Editing a nanobody against a FeoA-like protein

The target is a ferrous iron transporter FeoA-like domain-containing protein from unclassified Verrucomicrobiota.

Target sequence: MKRSNKETCCASAARRRLNELPSGSRGVVHHIETAETALHRLMAMGLCVGREIKVVRQGNPLILGLLGARIGVSSRLAHHVVVQPSCCGSTRDCQS

Starting nanobody, numbered sequentially along the chain: EVQLVESGGGLVQPGGSLRLSCAASGRTSSIQAMAWFRQAPGQEREFVAGIIVSDGETLYADSVRGRFTNSRDNSKNTLYLQMNSLRAEDTAVYYCAADEMFIVDEWERASGFDYWGQGTLVTVSS

In silico complex, binder last:
Amino acid sequence: MKRSNKETCCASAARRRLNELPSGSRGVVHHIETAETALHRLMAMGLCVGREIKVVRQGNPLILGLLGARIGVSSRLAHHVVVQPSCCGSTRDCQS
Amino acid sequence: EVQLVESGGGLVQPGGSLRLSCAASGRTSSIQAMAWFRQAPGQEREFVAGIIVSDGETLYADSVRGRFTNSRDNSKNTLYLQMNSLRAEDTAVYYCAADEMFIVDEWERASGFDYWGQGTLVTVSS
Repeated sequence: MKRSNKETCCASAARRRLNELPSGSRGVVHHIETAETALHRLMAMGLCVGREIKVVRQGNPLILGLLGARIGVSSRLAHHVVVQPSCCGSTRDCQS
Repeated sequence: EVQLVESGGGLVQPGGSLRLSCAASGRTSSIQAMAWFRQAPGQEREFVAGIIVSDGETLYADSVRGRFTNSRDNSKNTLYLQMNSLRAEDTAVYYCAADEMFIVDEWERASGFDYWGQGTLVTVSS
């Protein structure tokens, strides 16, 4: 009876809304519940299905890491972005 | 939706002061950044001052640094611009802008703001 009995990042993480991930988390965008004009601007900057992102700092604003940029996003807008959490994930190009 | 209404513009002598106000209404809890822009006749709209709502961090255009103070009353969702030591070149229509997001290091651009007020005219003249 030895060793850690908890996996760290990469363990069976459930999909989460962007505003539910802790600071420092990484994840891959699974889908975006869009009807908001502001979300369309985020999508034009590369926030799309399959994009790896980082939660630099959780809060309102949430500081999002996206393609080398840091973006402050309201918690309300972040709620509409569904992410597959990852700590070892890779990024692929956005699909339109 | 977010609505923005500016007030406080007027005629003032060089060296004088004015205080502009921008009242925000609607979905104000989602606002993450607010800014002042201005446009003089024949000129492009230019950034004057901005504020990150959550921590009060402010940024100023070099042309106004040390003369203008940007501040916000969170309880009233109102942005203020205290303009001191006014000069003729400060004459412009001043616009309030707001957005639910901002790009660190690039939020000074007008294209980064979804919500705009109608503008208030400031004339600096003897």

All structures and effects described here are computed, and none is measured by experiment.

What does Phe102Asp do in the nanobody's CDR3 loop? Computed binding goes down sharply, so the starting design stays as the reference, the best design so far. Phe102 packs against the target's Pro61 and Gly72 and forms a backbone hydrogen bond with Gly72. The variant cannot be placed reliably, plausibly because a small charged group replaces a ring on a nonpolar surface.

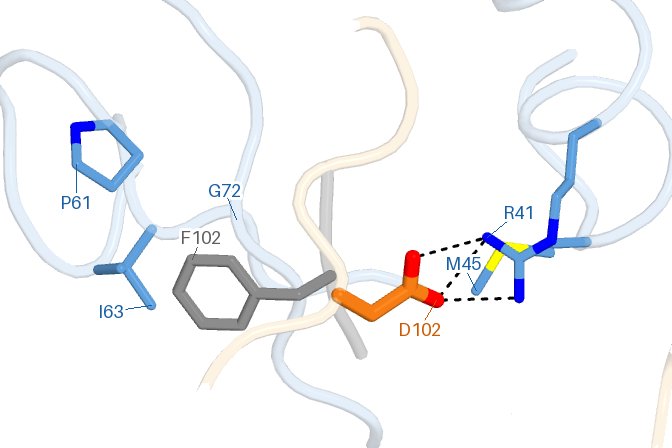
Phe102Asp near the target's Pro61, Ile63 and Gly72, with the old side chain gray, the new one orange and target residues blue. Throughout, dashed lines are the polar contacts of just the one model drawn; the description keeps to bonds found in a majority of the models.

How does Val104Glu, also in CDR3, fare? It is predicted to strengthen binding and becomes the reference. Like valine, glutamate lies against the target's Arg70 and bonds to it backbone to backbone. Opposite charges may help, though no salt bridge appears. Nearby, the binder's Ile103 gains the target's Ile71, and its Met101 shifts from the target's Arg41 to Ala38.

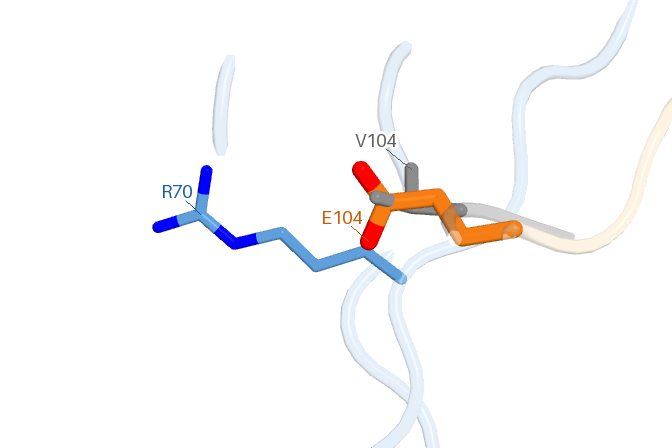
Val104Glu beside the target's Arg70.

What happens with Glu100Asn and Asp114Ser together in CDR3? Predicted affinity is much lower, and both are dropped. In the reference, Glu100 forms a salt bridge with the target's Arg76, and Asp114 with its Arg41. The variant has no dependable pose; losing these charges is a likely cause, but their shares cannot be separated.

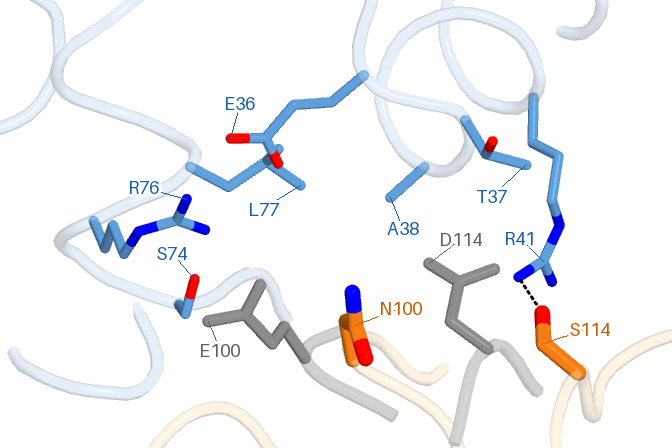
Glu100Asn and Asp114Ser with the target's Arg41, Ser74 and Arg76.

And Gly112Leu, in the same loop? This edit is computed to be favorable and joins the reference. Glycine's backbone hydrogen-bonds to the target's Arg41, whereas leucine only grazes that residue here, so the contacts do not explain the gain.

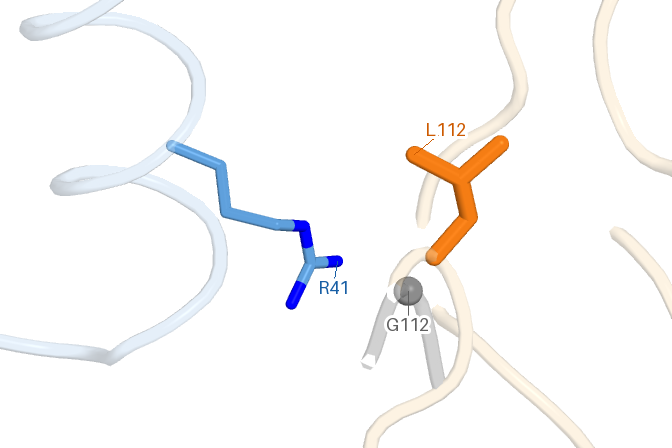
Gly112Leu beside the target's Arg41.

What comes of pairing Ser29Asp in CDR1 with Asp114Val? Computed binding falls steeply, and neither is kept. Position 29 loses its backbone hydrogen bond to the target's Asn60. Val114 rests against the target's Thr37 and Arg41 but cannot form aspartate's salt bridge. The binder's Ser54 and Met101 also lose packing, and either edit could be responsible.

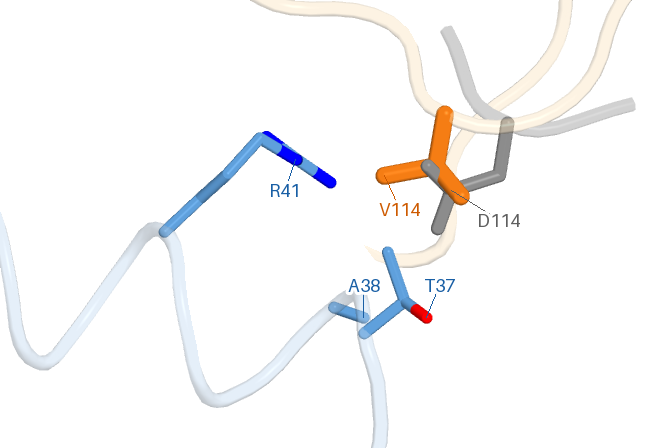
Asp114Val with the target's Thr37, Ala38 and Arg41.

How about Asp114Tyr alone? It is predicted to weaken binding, leaving the reference as it is. Tyrosine keeps the contact with the target's Thr37 but loses the salt bridge to Arg41. With no other edit present, this suggests that the negative charge at 114 matters.

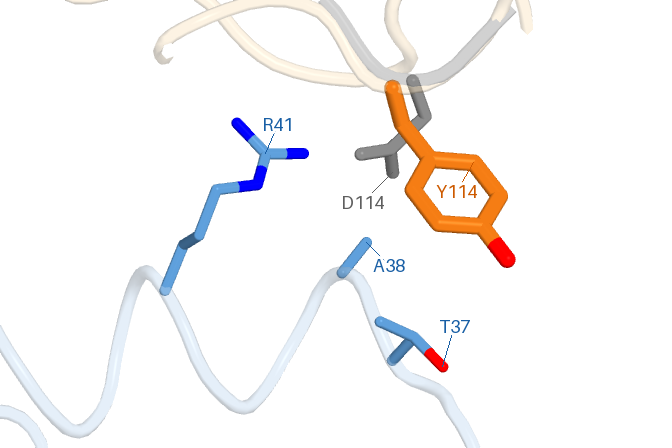
Asp114Tyr with the target's Thr37, Ala38 and Arg41.

What follows from Phe102Thr with Asp114Trp? The pair is computed to be highly unfavorable and is discarded. No trustworthy pose emerges. The variant removes both the ring lying on the target's Pro61 and Gly72 and the charge paired with its Arg41, and both losses may contribute.

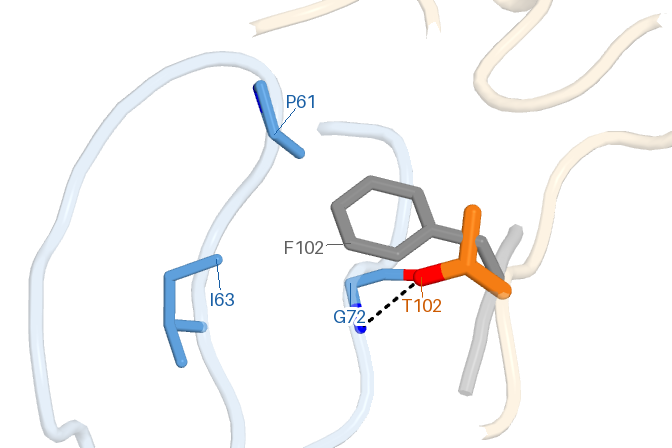
Phe102Thr near the target's Pro61, Ile63 and Gly72.

Where do Ser29Leu and Phe102Trp lead? Predicted affinity is higher, and both enter the reference. Leu29 preserves the backbone hydrogen bond to the target's Asn60. Trp102 keeps its backbone bond to the target's Gly72 and trades Pro61 for Ile63 and Ile71. A broader ring covering these hydrophobic strand residues is a plausible explanation, although the edits are not tested separately.

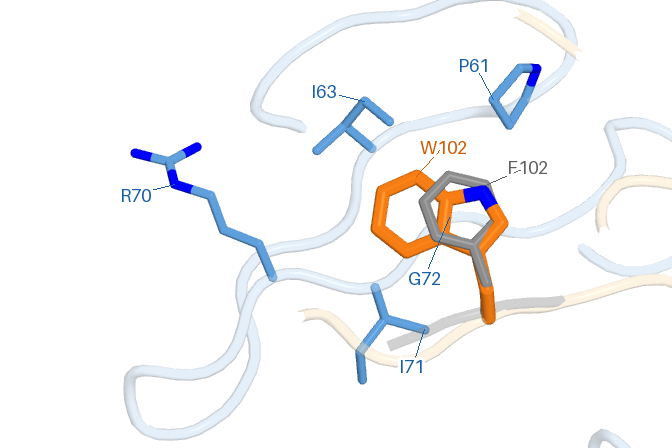
Phe102Trp with the target's Pro61, Ile63, Ile71 and Gly72.

What is the effect of Glu100Asp plus Leu112Trp? Computed binding drops a long way, so the reference stands. There, Glu100 engages the target's Ser74, Arg76 and Leu77, while Leu112 now shows a backbone hydrogen bond to the target's Arg41. The variant's placement is uncertain. Aspartate may be too short despite its charge, or tryptophan too bulky.

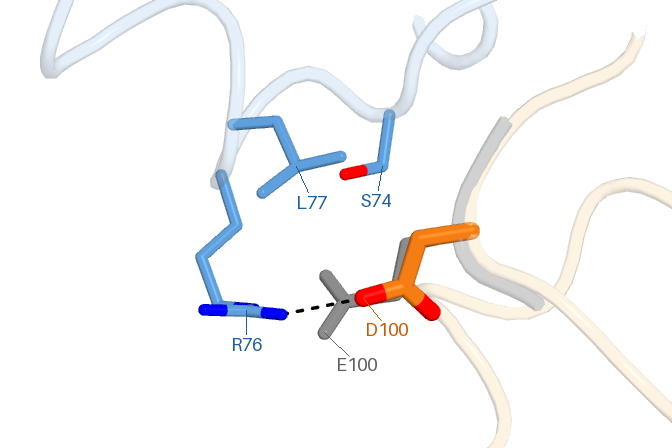
Glu100Asp with the target's Ser74, Arg76 and Leu77.

How does the design respond to Ile103Pro in CDR3? The edit is predicted to weaken binding greatly and is set aside. Ile103 nestles against the target's Met45 and Ile71, while the proline variant finds no reliable pose. Proline probably gives up that packing and distorts a stretch whose neighbors bond to the target's backbone.

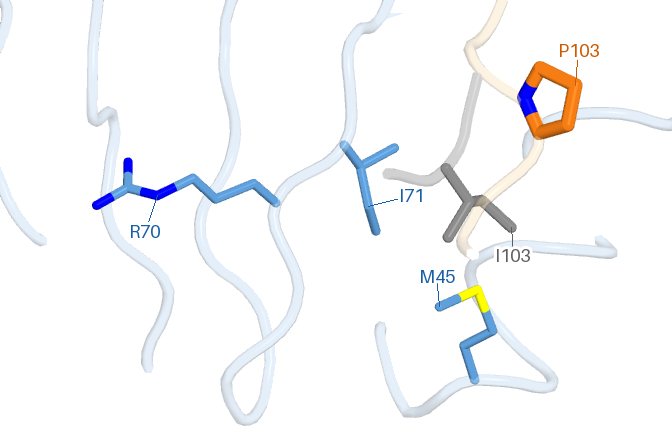
Ile103Pro, laid onto the earlier design's pose, near the target's Met45, Arg70 and Ile71.

What about Ser54Leu in CDR2 together with Glu104Asp? Predicted affinity is lower, and neither is carried forward. Position 54 still touches the target's Pro61, and position 104 keeps its packing and backbone bond with the target's Arg70. These unchanged contacts leave the decline unexplained.

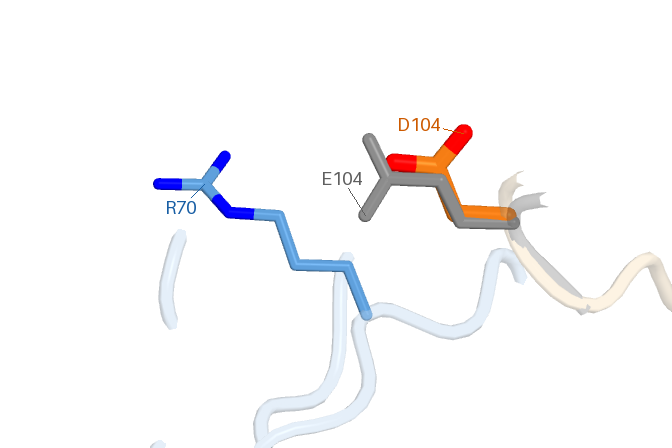
Glu104Asp beside the target's Arg70.

What do Ser30Asn in CDR1 and Glu100Leu bring? Computed binding goes down markedly, and the reference is retained. Asn30 sits closer against the target's Ser74 and Arg76 than serine does. Leu100 keeps the backbone bond to Ser74 and contact with the target's Leu77, but loses the side-chain hydrogen bond to Ser74 and the salt bridge to Arg76. The binder's Glu1 pairs with that arginine instead, while its Arg27 and Trp102 lose some packing. Greasy contact seems a poor substitute for glutamate, though Asn30 may share the blame.

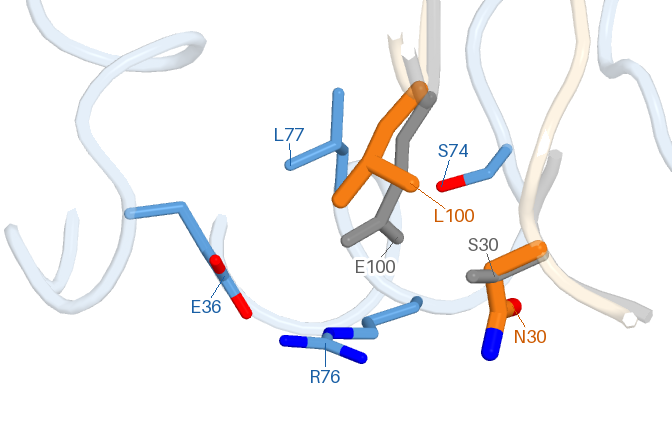
Glu100Leu and Ser30Asn with the target's Glu36, Ser74, Arg76 and Leu77.

How does Ser54Gln compare? Predicted affinity is about the same, and the reference keeps serine. Glutamine maintains contact with the target's Pro61 and adds a hydrogen bond to its Arg57. Such a bond may do little more than replace bonds to water.

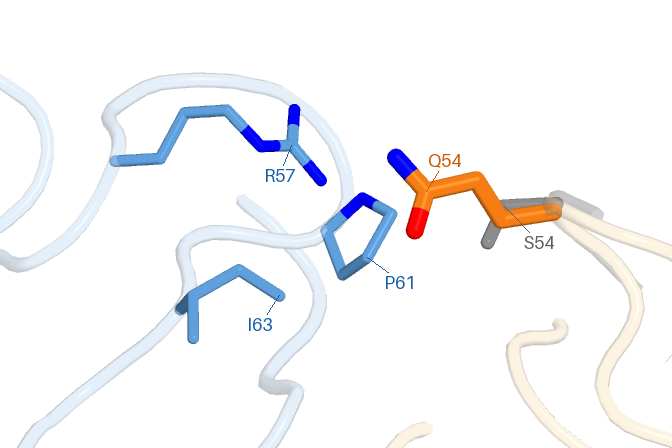
Ser54Gln with the target's Arg57, Pro61 and Ile63.

What results from Trp102Tyr with Leu112Ser? The combination is computed to be unfavorable and is not adopted. Tyr102 holds on to the target's Gly72 but no longer packs against Ile63 or Ile71. Ser112 retains the backbone bond to the target's Arg41. The smaller ring is the more visible cause, but losing leucine may also count.

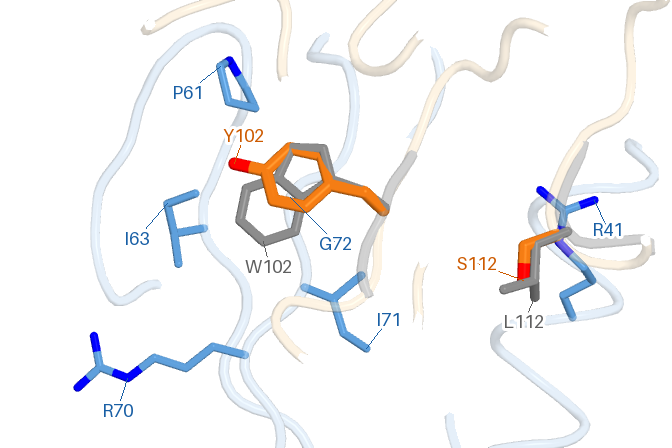
Trp102Tyr and Leu112Ser with the target's Arg41, Ile63, Ile71 and Gly72.

And Ala33Tyr in CDR1 with Asp99Ser in CDR3? Computed binding goes up, making this variant the reference. Position 33 has no lasting target contact before or after, and Ser99 gives up aspartate's salt bridge to the target's Arg41. However, the binder's Ser111 gains a backbone hydrogen bond to Arg41, its Met101 returns there from the target's Ala38, and its Gln32 packs against the target's Asn60. The benefit may come from the loops resettling, and neither edit can be credited alone.

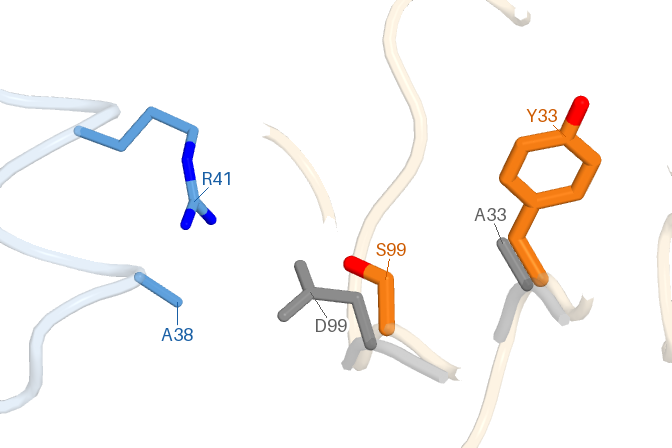
Asp99Ser and Ala33Tyr with the target's Ala38 and Arg41.

What does Leu112Arg do? It is predicted to weaken binding, so leucine stays. The backbone bond to the target's Arg41 survives, but the binder's Met101 loses contact with that residue, and its Asp114 with the target's Thr37. A positive charge beside Arg41 may unsettle this region.

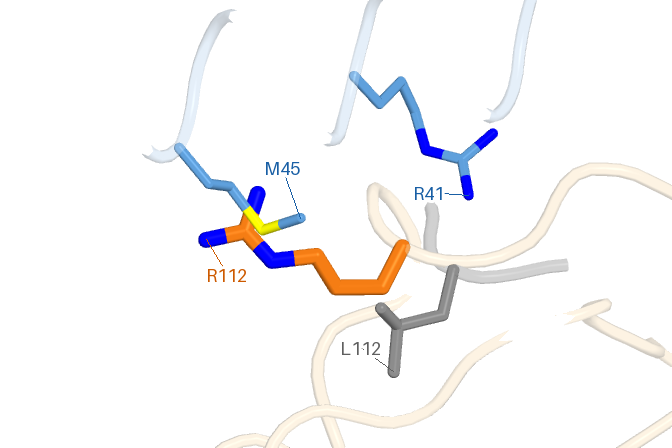
Leu112Arg near the target's Arg41 and Met45.

The best design overall carries Ser29Leu, Ala33Tyr, Asp99Ser, Phe102Trp, Val104Glu and Gly112Leu. Its predicted binding is far stronger than the starting design's, and its interface is modelled with confidence.

Final sequence: EVQLVESGGGLVQPGGSLRLSCAASGRTLSIQYMAWFRQAPGQEREFVAGIIVSDGETLYADSVRGRFTNSRDNSKNTLYLQMNSLRAEDTAVYYCAASEMWIEDEWERASLFDYWGQGTLVTVSS

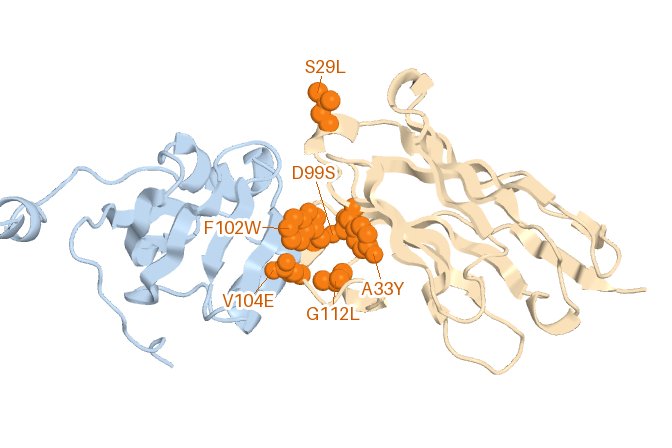
The final complex, with the target pale blue, the binder pale orange and side chains that differ from the start as orange spheres.

For this target, the predictions favor a CDR3 whose backbone bonds at positions 100, 102 and 104 to the target's Ser74, Gly72 and Arg70. Its hydrophobic center is best served by a large ring, tryptophan at 102, over the target's Ile63 and Ile71. Alongside, the binder's Met101 covers the target's Arg41, Leu42 and Val73, and its Ile103 covers Met45 and Ile71.

Around that center, the predictions favor acids facing the target's arginines: the binder's Glu100 at Arg76, Glu104 at Arg70 and Asp114 at Arg41. The acid at binder position 99 can go, at least with Tyr33 present. Leucine is preferred at binder position 112, and CDR1 adds hydrogen bonds to the target's Asn60 through Leu29 and Gln32.

They argue against small polar residues at binder position 102, proline at 103, arginine at 112 and removing the charge at 114. Replacing Glu100 also looks costly, although it is only ever changed alongside another edit.